A binder to this site on barstar, the barnase inhibitor, here from Crossiella, faces a mixed chemical problem. Helices and a neighbouring strand present acidic, basic and nonpolar side chains close together, so a partner has to cover the nonpolar surface without leaving nearby charges buried and unpaired. All structures and binding changes described here are predictions of a computational model, not observations.

Target sequence, possibly one domain of the protein: MTPVEHVVDGSTLRTGRAALAAFAEALSFPDYFGGNLDALYDCLTDLSWLPAVEHHVHWTHAEVLRRNDPDAFAGISEVLADAVAANPLLTVRVTA

Starting binder, a 112-residue nanobody: EVQLVESGGGLVQAGGSLRLSCVASGITISDSVLAWYRQPPGNERDWVATISGTATLYADSVKGRFTVSRDNAKNTLYLQMNSLEPEDTATYYCWDYYHRIWGQGTLVTVSS

In silico complex, binder last:
Amino acid sequence: MTPVEHVVDGSTLRTGRAALAAFAEALSFPDYFGGNLDALYDCLTDLSWLPAVEHHVHWTHAEVLRRNDPDAFAGISEVLADAVAANPLLTVRVTA
Amino acid sequence: EVQLVESGGGLVQAGGSLRLSCVASGITISDSVLAWYRQPPGNERDWVATISGTATLYADSVKGRFTVSRDNAKNTLYLQMNSLEPEDTATYYCWDYYHRIWGQGTLVTVSS
Repeated sequence: MTPVEHVVDGSTLRTGRAALAAFAEALSFPDYFGGNLDALYDCLTDLSWLPAVEHHVHWTHAEVLRRNDPDAFAGISEVLADAVAANPLLTVRVTA
Repeated sequence: EVQLVESGGGLVQAGGSLRLSCVASGITISDSVLAWYRQPPGNERDWVATISGTATLYADSVKGRFTVSRDNAKNTLYLQMNSLEPEDTATYYCWDYYHRIWGQGTLVTVSS
């Protein structure tokens, strides 16, 4: 089974709202995605609209959000940690 | 009054190991989301790792070398740092997401 690679390009993501939208785009979240942290968790632990294989998410330039919206960065990093622990098909790599 | 106090910093040779501690008072760490950050000399504070319950997330630059853990009985967060490199030189801070507080920091210097 071939893993699917997803890139969240963080180079212009300066707000939590922008970052949440970028995750939704990269992982093709359904139209019911509410654009908040609870919704992010629910979608990352579901992924039923994608193939039933491993999904590797790479969030690049994550320092952009960290520097511009540190509260959003903290919240998203919490959700990513929790989602990876809850969903064995999900892995996340975070680079500056 | 919530307080975080880091300790365990010092001078270590490249390739070495060091364990940092962050002792919390005024909160119960088992109920919180905690993180380690570091500030290299003359640079901005960079994220290192987050722990939520037993779930962890690491910056790619430290993944496989650093391990975050907590001891709920001692109300203490730990950062085990292995295979240290000169670029790991920084003041290390613990941070509590829910209370929005920082510790005072502990300096780690990695010499080549």

Residues are numbered sequentially along each chain, not by an antibody scheme. At the start, the binder's CDR2 lies against the target helix running through Ser77 to Asp82, and CDR3 reaches target Asp71, Ala74, Gly75 and Glu78. The framework meets target Arg66, Arg67, Phe73 and the strand from Val92 to Thr95. Each variant is made from, and compared with, the best design so far, called the parent sequence. Replacements are always in the binder.

The first variant combines T50N and A59F in CDR2, where Thr50 hydrogen-bonds to target Ser77 and Ala59 grazes target Val94. Were the binder to take on both, the predicted result would be a large loss of binding. No reliable pose emerges. Asparagine may not reproduce the threonine's fit, or phenylalanine may crowd the strand, but the two effects cannot be separated.

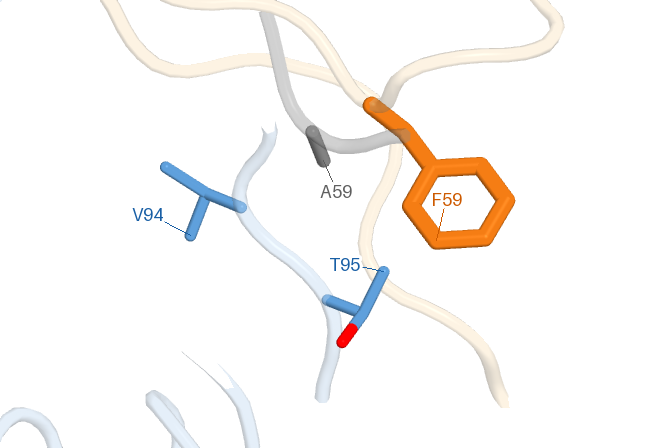
A59F near target Val94 and Thr95, with the old side chain gray, the new one orange and target residues blue. Here and below, any dashes link polar atoms that lie close in one sampled model; a bond that most other predictions lack is treated as absent in the text.

S52V alters a CDR2 serine that hydrogen-bonds to target Asp82. In the calculation, it appears to compromise binding severely, and the complex has no trustworthy structure. Valine offers the carboxylate no hydrogen-bond donor, which is the likely cause.

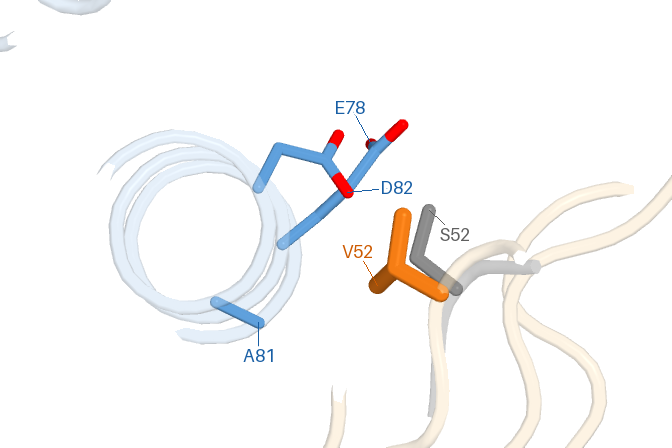
S52V overlaid on the parent pose, with target Glu78, Ala81 and Asp82.

A55G removes a CDR2 methyl group that rests on target Ala81. By prediction, this variant may well bind more tightly than the parent sequence. Gly55 only brushes target Ala81, Asp82 and Ala85, but the adjacent binder Thr54 gains a hydrogen bond to Asp82. A smaller, more flexible residue probably lets the loop settle against the helix. A55G is carried forward.

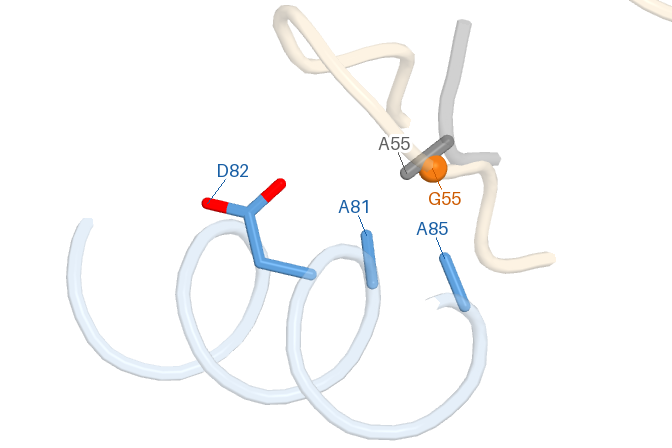
A55G beside target Ala81, Asp82 and Ala85.

V33H and W95L are made together. Val33 in CDR1 lies against target Glu78, and Trp95 in CDR3 against target Ala74. The computed strength of binding persists at about the same level. His33 contacts both target residues and hydrogen-bonds to Glu78, Leu95 makes no lasting contact, and binder Glu44 gains a salt bridge to target Arg66. Gains may offset the lost tryptophan packing, or neither replacement may matter much. The parent sequence is retained.

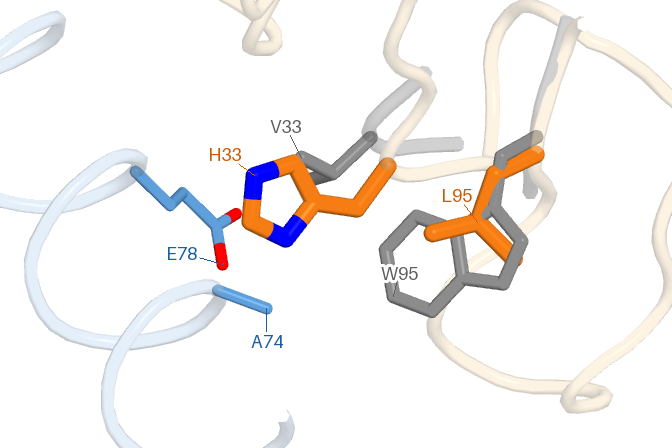
V33H and W95L with target Ala74 and Glu78.

R100N replaces the CDR3 arginine that forms a salt bridge with target Asp71. Its predicted effect on binding is essentially null. Asn100 has no persistent contact with the target, so the bridge seems to contribute little, as is common when ion pairs compete with water. The replacement is not adopted here.

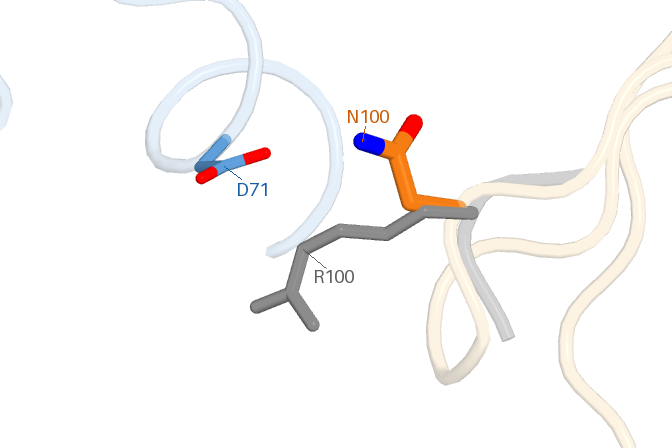
R100N near target Asp71.

L57N changes the CDR2 leucine that nestles among target Ser77, Leu80, Ala81, Val92 and Val94. In the model, it renders the binder far less sticky toward the target, and no dependable pose is found. Asparagine resembles leucine in shape, but its amide would give up water in a largely nonpolar patch with few partners to compensate.

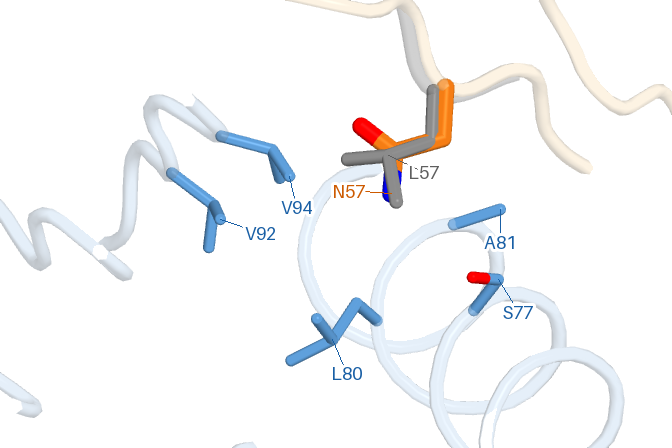
L57N overlaid on the parent pose, with target Ser77, Leu80, Ala81, Val92 and Val94.

The next variant pairs V33R with T54Y. Val33 contacts target Glu78, and Thr54 hydrogen-bonds to target Asp82. Were the binder to adopt these, the expected result would be a loss of binding. Arg33 forms a salt bridge with Glu78 and touches target Ala74, while Tyr54 lies against Asp82 and makes a backbone hydrogen bond to it. Binder Thr50 and Tyr97 pick up packing on target Glu78 and Asp71, respectively, but binder Tyr98 loses its hydrogen bond to Glu78. The larger side chains may displace better polar contacts than they supply, though neither can be singled out. Both are dropped.

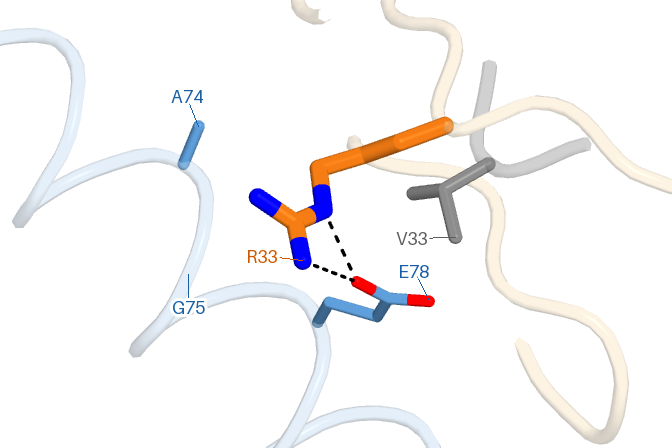
V33R with target Ala74, Gly75 and Glu78.

L57F puts an aromatic ring in place of the leucine seated between the target's helix and its Val92 and Val94. It appears to compromise predicted binding heavily, leaving the binder without a well-defined placement. Since phenylalanine is also nonpolar, the likely difficulty is fitting a larger, rigid side chain into this space.

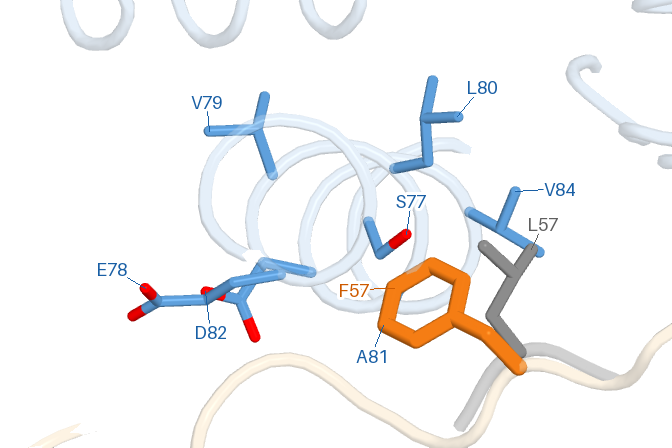
L57F overlaid on the parent pose, with target residues including Ser77, Leu80, Ala81 and Val84.

S52R exchanges the serine hydrogen-bonded to target Asp82 for a long, positively charged residue. According to the model, this variant may well bind far less tightly than the parent sequence. No credible complex is obtained. Although arginine complements aspartate in charge, a position close enough for serine to reach the carboxylate probably has no room for it.

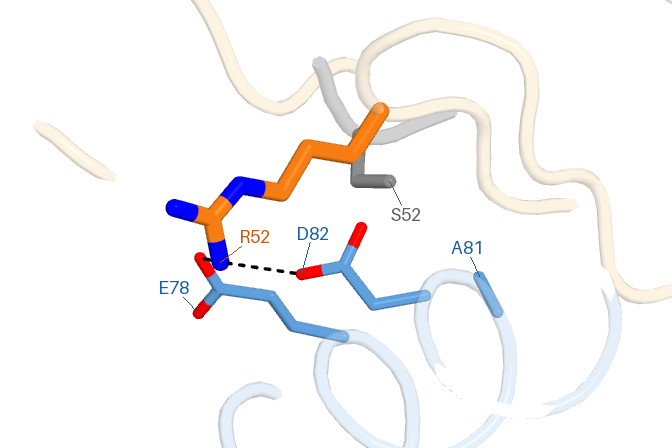
S52R with target Glu78, Ala81 and Asp82.

S52V is tested again, now with Gly55 in the loop and Ser52 still bonded to target Asp82. The computed strength of binding shrinks sharply, and the pose is again unresolved. The glycine evidently does not make up for the missing hydroxyl.

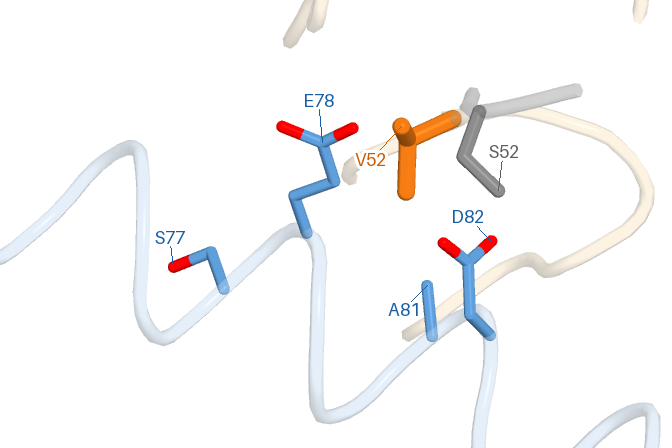
S52V with target Ser77, Glu78, Ala81 and Asp82.

G55F and A59L enlarge two small CDR2 residues. Gly55 skims target Ala81, Asp82 and Ala85, and Ala59 lightly touches target Val94. Their joint effect on binding is predicted to be strongly unfavorable, with no reliable structure. Light contact need not mean spare room, and either side chain could collide with the target.

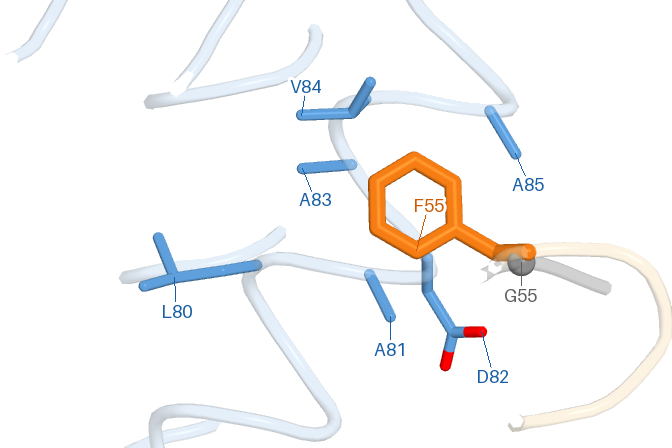
G55F overlaid on the parent pose, with target residues Leu80 through Ala85.

T56P and L57S alter neighbours in CDR2. Thr56 just reaches target Ala81, whereas Leu57 covers the patch around target Leu80, Val92 and Val94. Together they render the binder much less sticky in the model, and no convincing pose remains. Serine would leave the patch poorly filled, in keeping with the other results at position 57, but proline could also distort the loop.

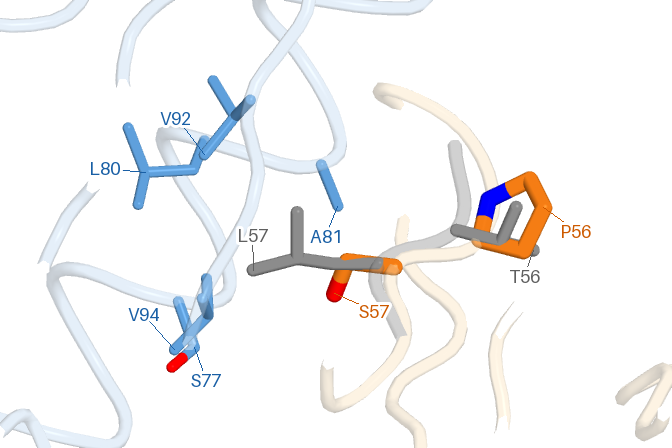
T56P and L57S overlaid on the parent pose, with target Ser77, Leu80, Ala81, Val92 and Val94.

S52T is combined with R100N, changing the binder's partners for target Asp82 and Asp71, respectively. Were the binder to take on this pair, the predicted result would be an improvement in binding. Thr52 keeps the hydrogen bond to Asp82 and adds packing against Asp82 and target Glu78. Asn100 makes no lasting contact, and binder Thr50 no longer packs against target Ser77. Because R100N alone is about neutral in the same parent sequence, S52T probably supplies the gain. Threonine has nearly the shape of valine but retains a hydroxyl, suggesting that extra packing helps here only when the hydrogen bond survives. Both replacements are carried forward.

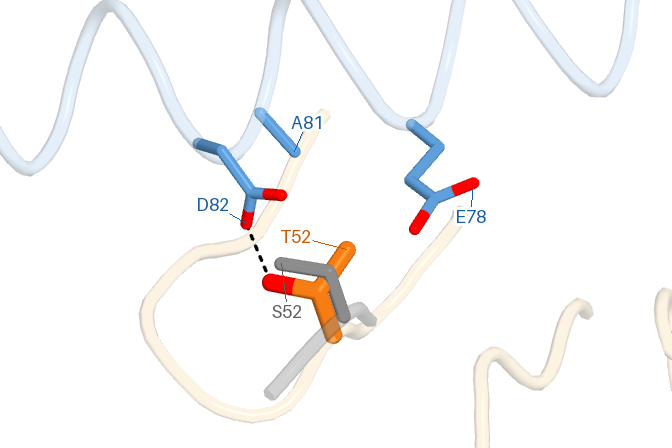
S52T with target Glu78, Ala81 and Asp82.

G55R introduces a long, charged side chain where glycine passes lightly over target Ala81, Asp82 and Ala85. In the calculation, it appears to compromise binding greatly, and the binder cannot be placed with confidence. With glycine preferred to alanine and the phenylalanine-containing variant also faring poorly, a need for minimal bulk or for glycine's backbone freedom seems to outweigh any attraction to Asp82.

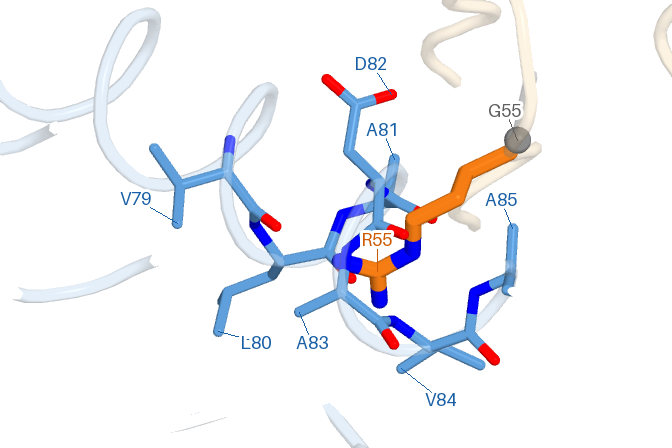
G55R overlaid on the parent pose, with target residues Val79 through Ala85.

T50A shortens a CDR2 threonine that now only grazes target Ser77. This variant is predicted to bind far less tightly than the parent sequence, and it yields no dependable pose. So slight a contact does not explain the loss. Thr50, also replaced in the first variant, may help to hold the binder's own surface in shape.

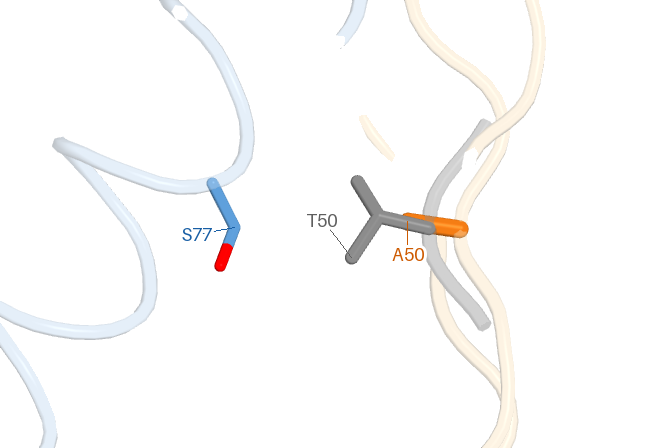
T50A overlaid on the parent pose, with target Ser77.

L57F is revisited with Thr52 and Asn100 in place, while Leu57 still contacts target Ser77, Leu80, Ala81, Val92 and Val94. The modelled strength of binding shrinks steeply, once more without a settled pose. The apparent limit on size or shape at this position thus holds in both backgrounds.

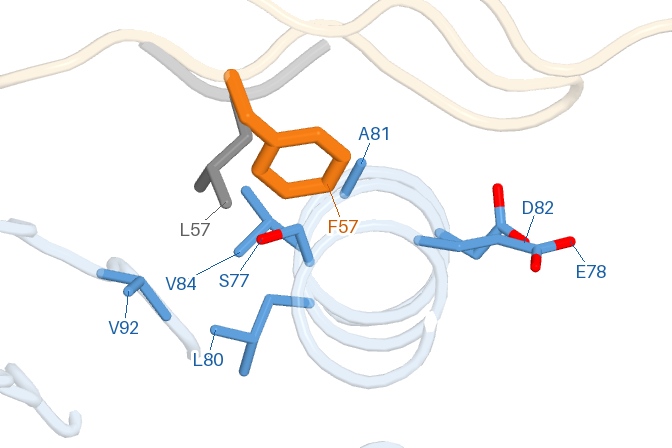
L57F overlaid on the parent pose, with target residues including Ser77, Leu80, Ala81 and Val92.

Y97K replaces a CDR3 tyrosine that lies over target Ala74 and Gly75. Its computed effect on binding is favorable. Lys97 keeps contact with Ala74 and forms a salt bridge with target Glu78. In the framework, binder Glu44 gains a salt bridge to target Arg66, while binder Tyr37 loses its packing there. Lysine probably suits the position because its hydrocarbon stem can rest on the helix while its amino group reaches the acid. Y97K is kept.

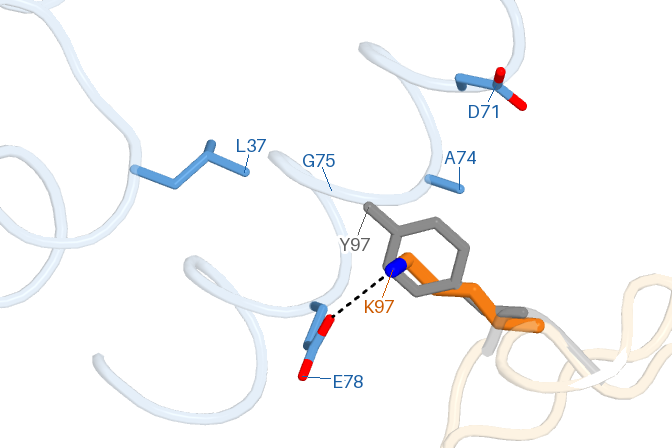
Y97K with target Leu37, Asp71, Ala74, Gly75 and Glu78.

The best design overall carries S52T, A55G, Y97K and R100N. It is predicted to bind far better than the starting nanobody, with a confidently modelled interface.

Final sequence: EVQLVESGGGLVQAGGSLRLSCVASGITISDSVLAWYRQPPGNERDWVATITGTGTLYADSVKGRFTVSRDNAKNTLYLQMNSLEPEDTATYYCWDKYHNIWGQGTLVTVSS

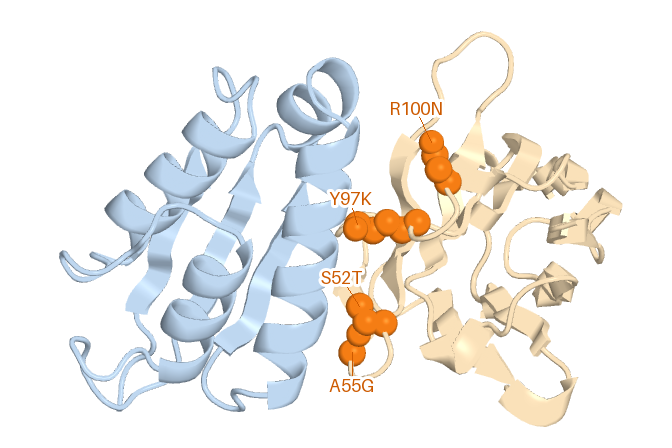
The final complex, with the target pale blue, the binder pale orange and side chains that differ from the start as orange spheres.

For this target, the predictions favor a compact, closely fitted CDR2. Binder position 57 calls for leucine on the nonpolar patch formed by target Leu80, Ala81, Val92 and Val94. Target Asp82 is best served by small hydroxyl-bearing residues, with threonine at binder positions 52 and 54 and glycine at 55. Thr50 is worth keeping despite its slight contact. In CDR3, lysine at 97 is favored for pairing with target Glu78, whereas the salt bridge from position 100 to target Asp71 appears dispensable.

The framework completes the modelled interface, although it is never varied. Binder Glu44 and Asp46 meet the target's Arg66 and Arg67 region, Trp47 covers target Phe73 and Val94, and Asp60 pairs with target Arg93 while it and Lys63 hydrogen-bond to the strand's backbone. The predictions argue against polar or aromatic residues at 57, loss of the hydroxyl at 52, and bulk at 52 or 55, even when that bulk carries a charge complementary to the target.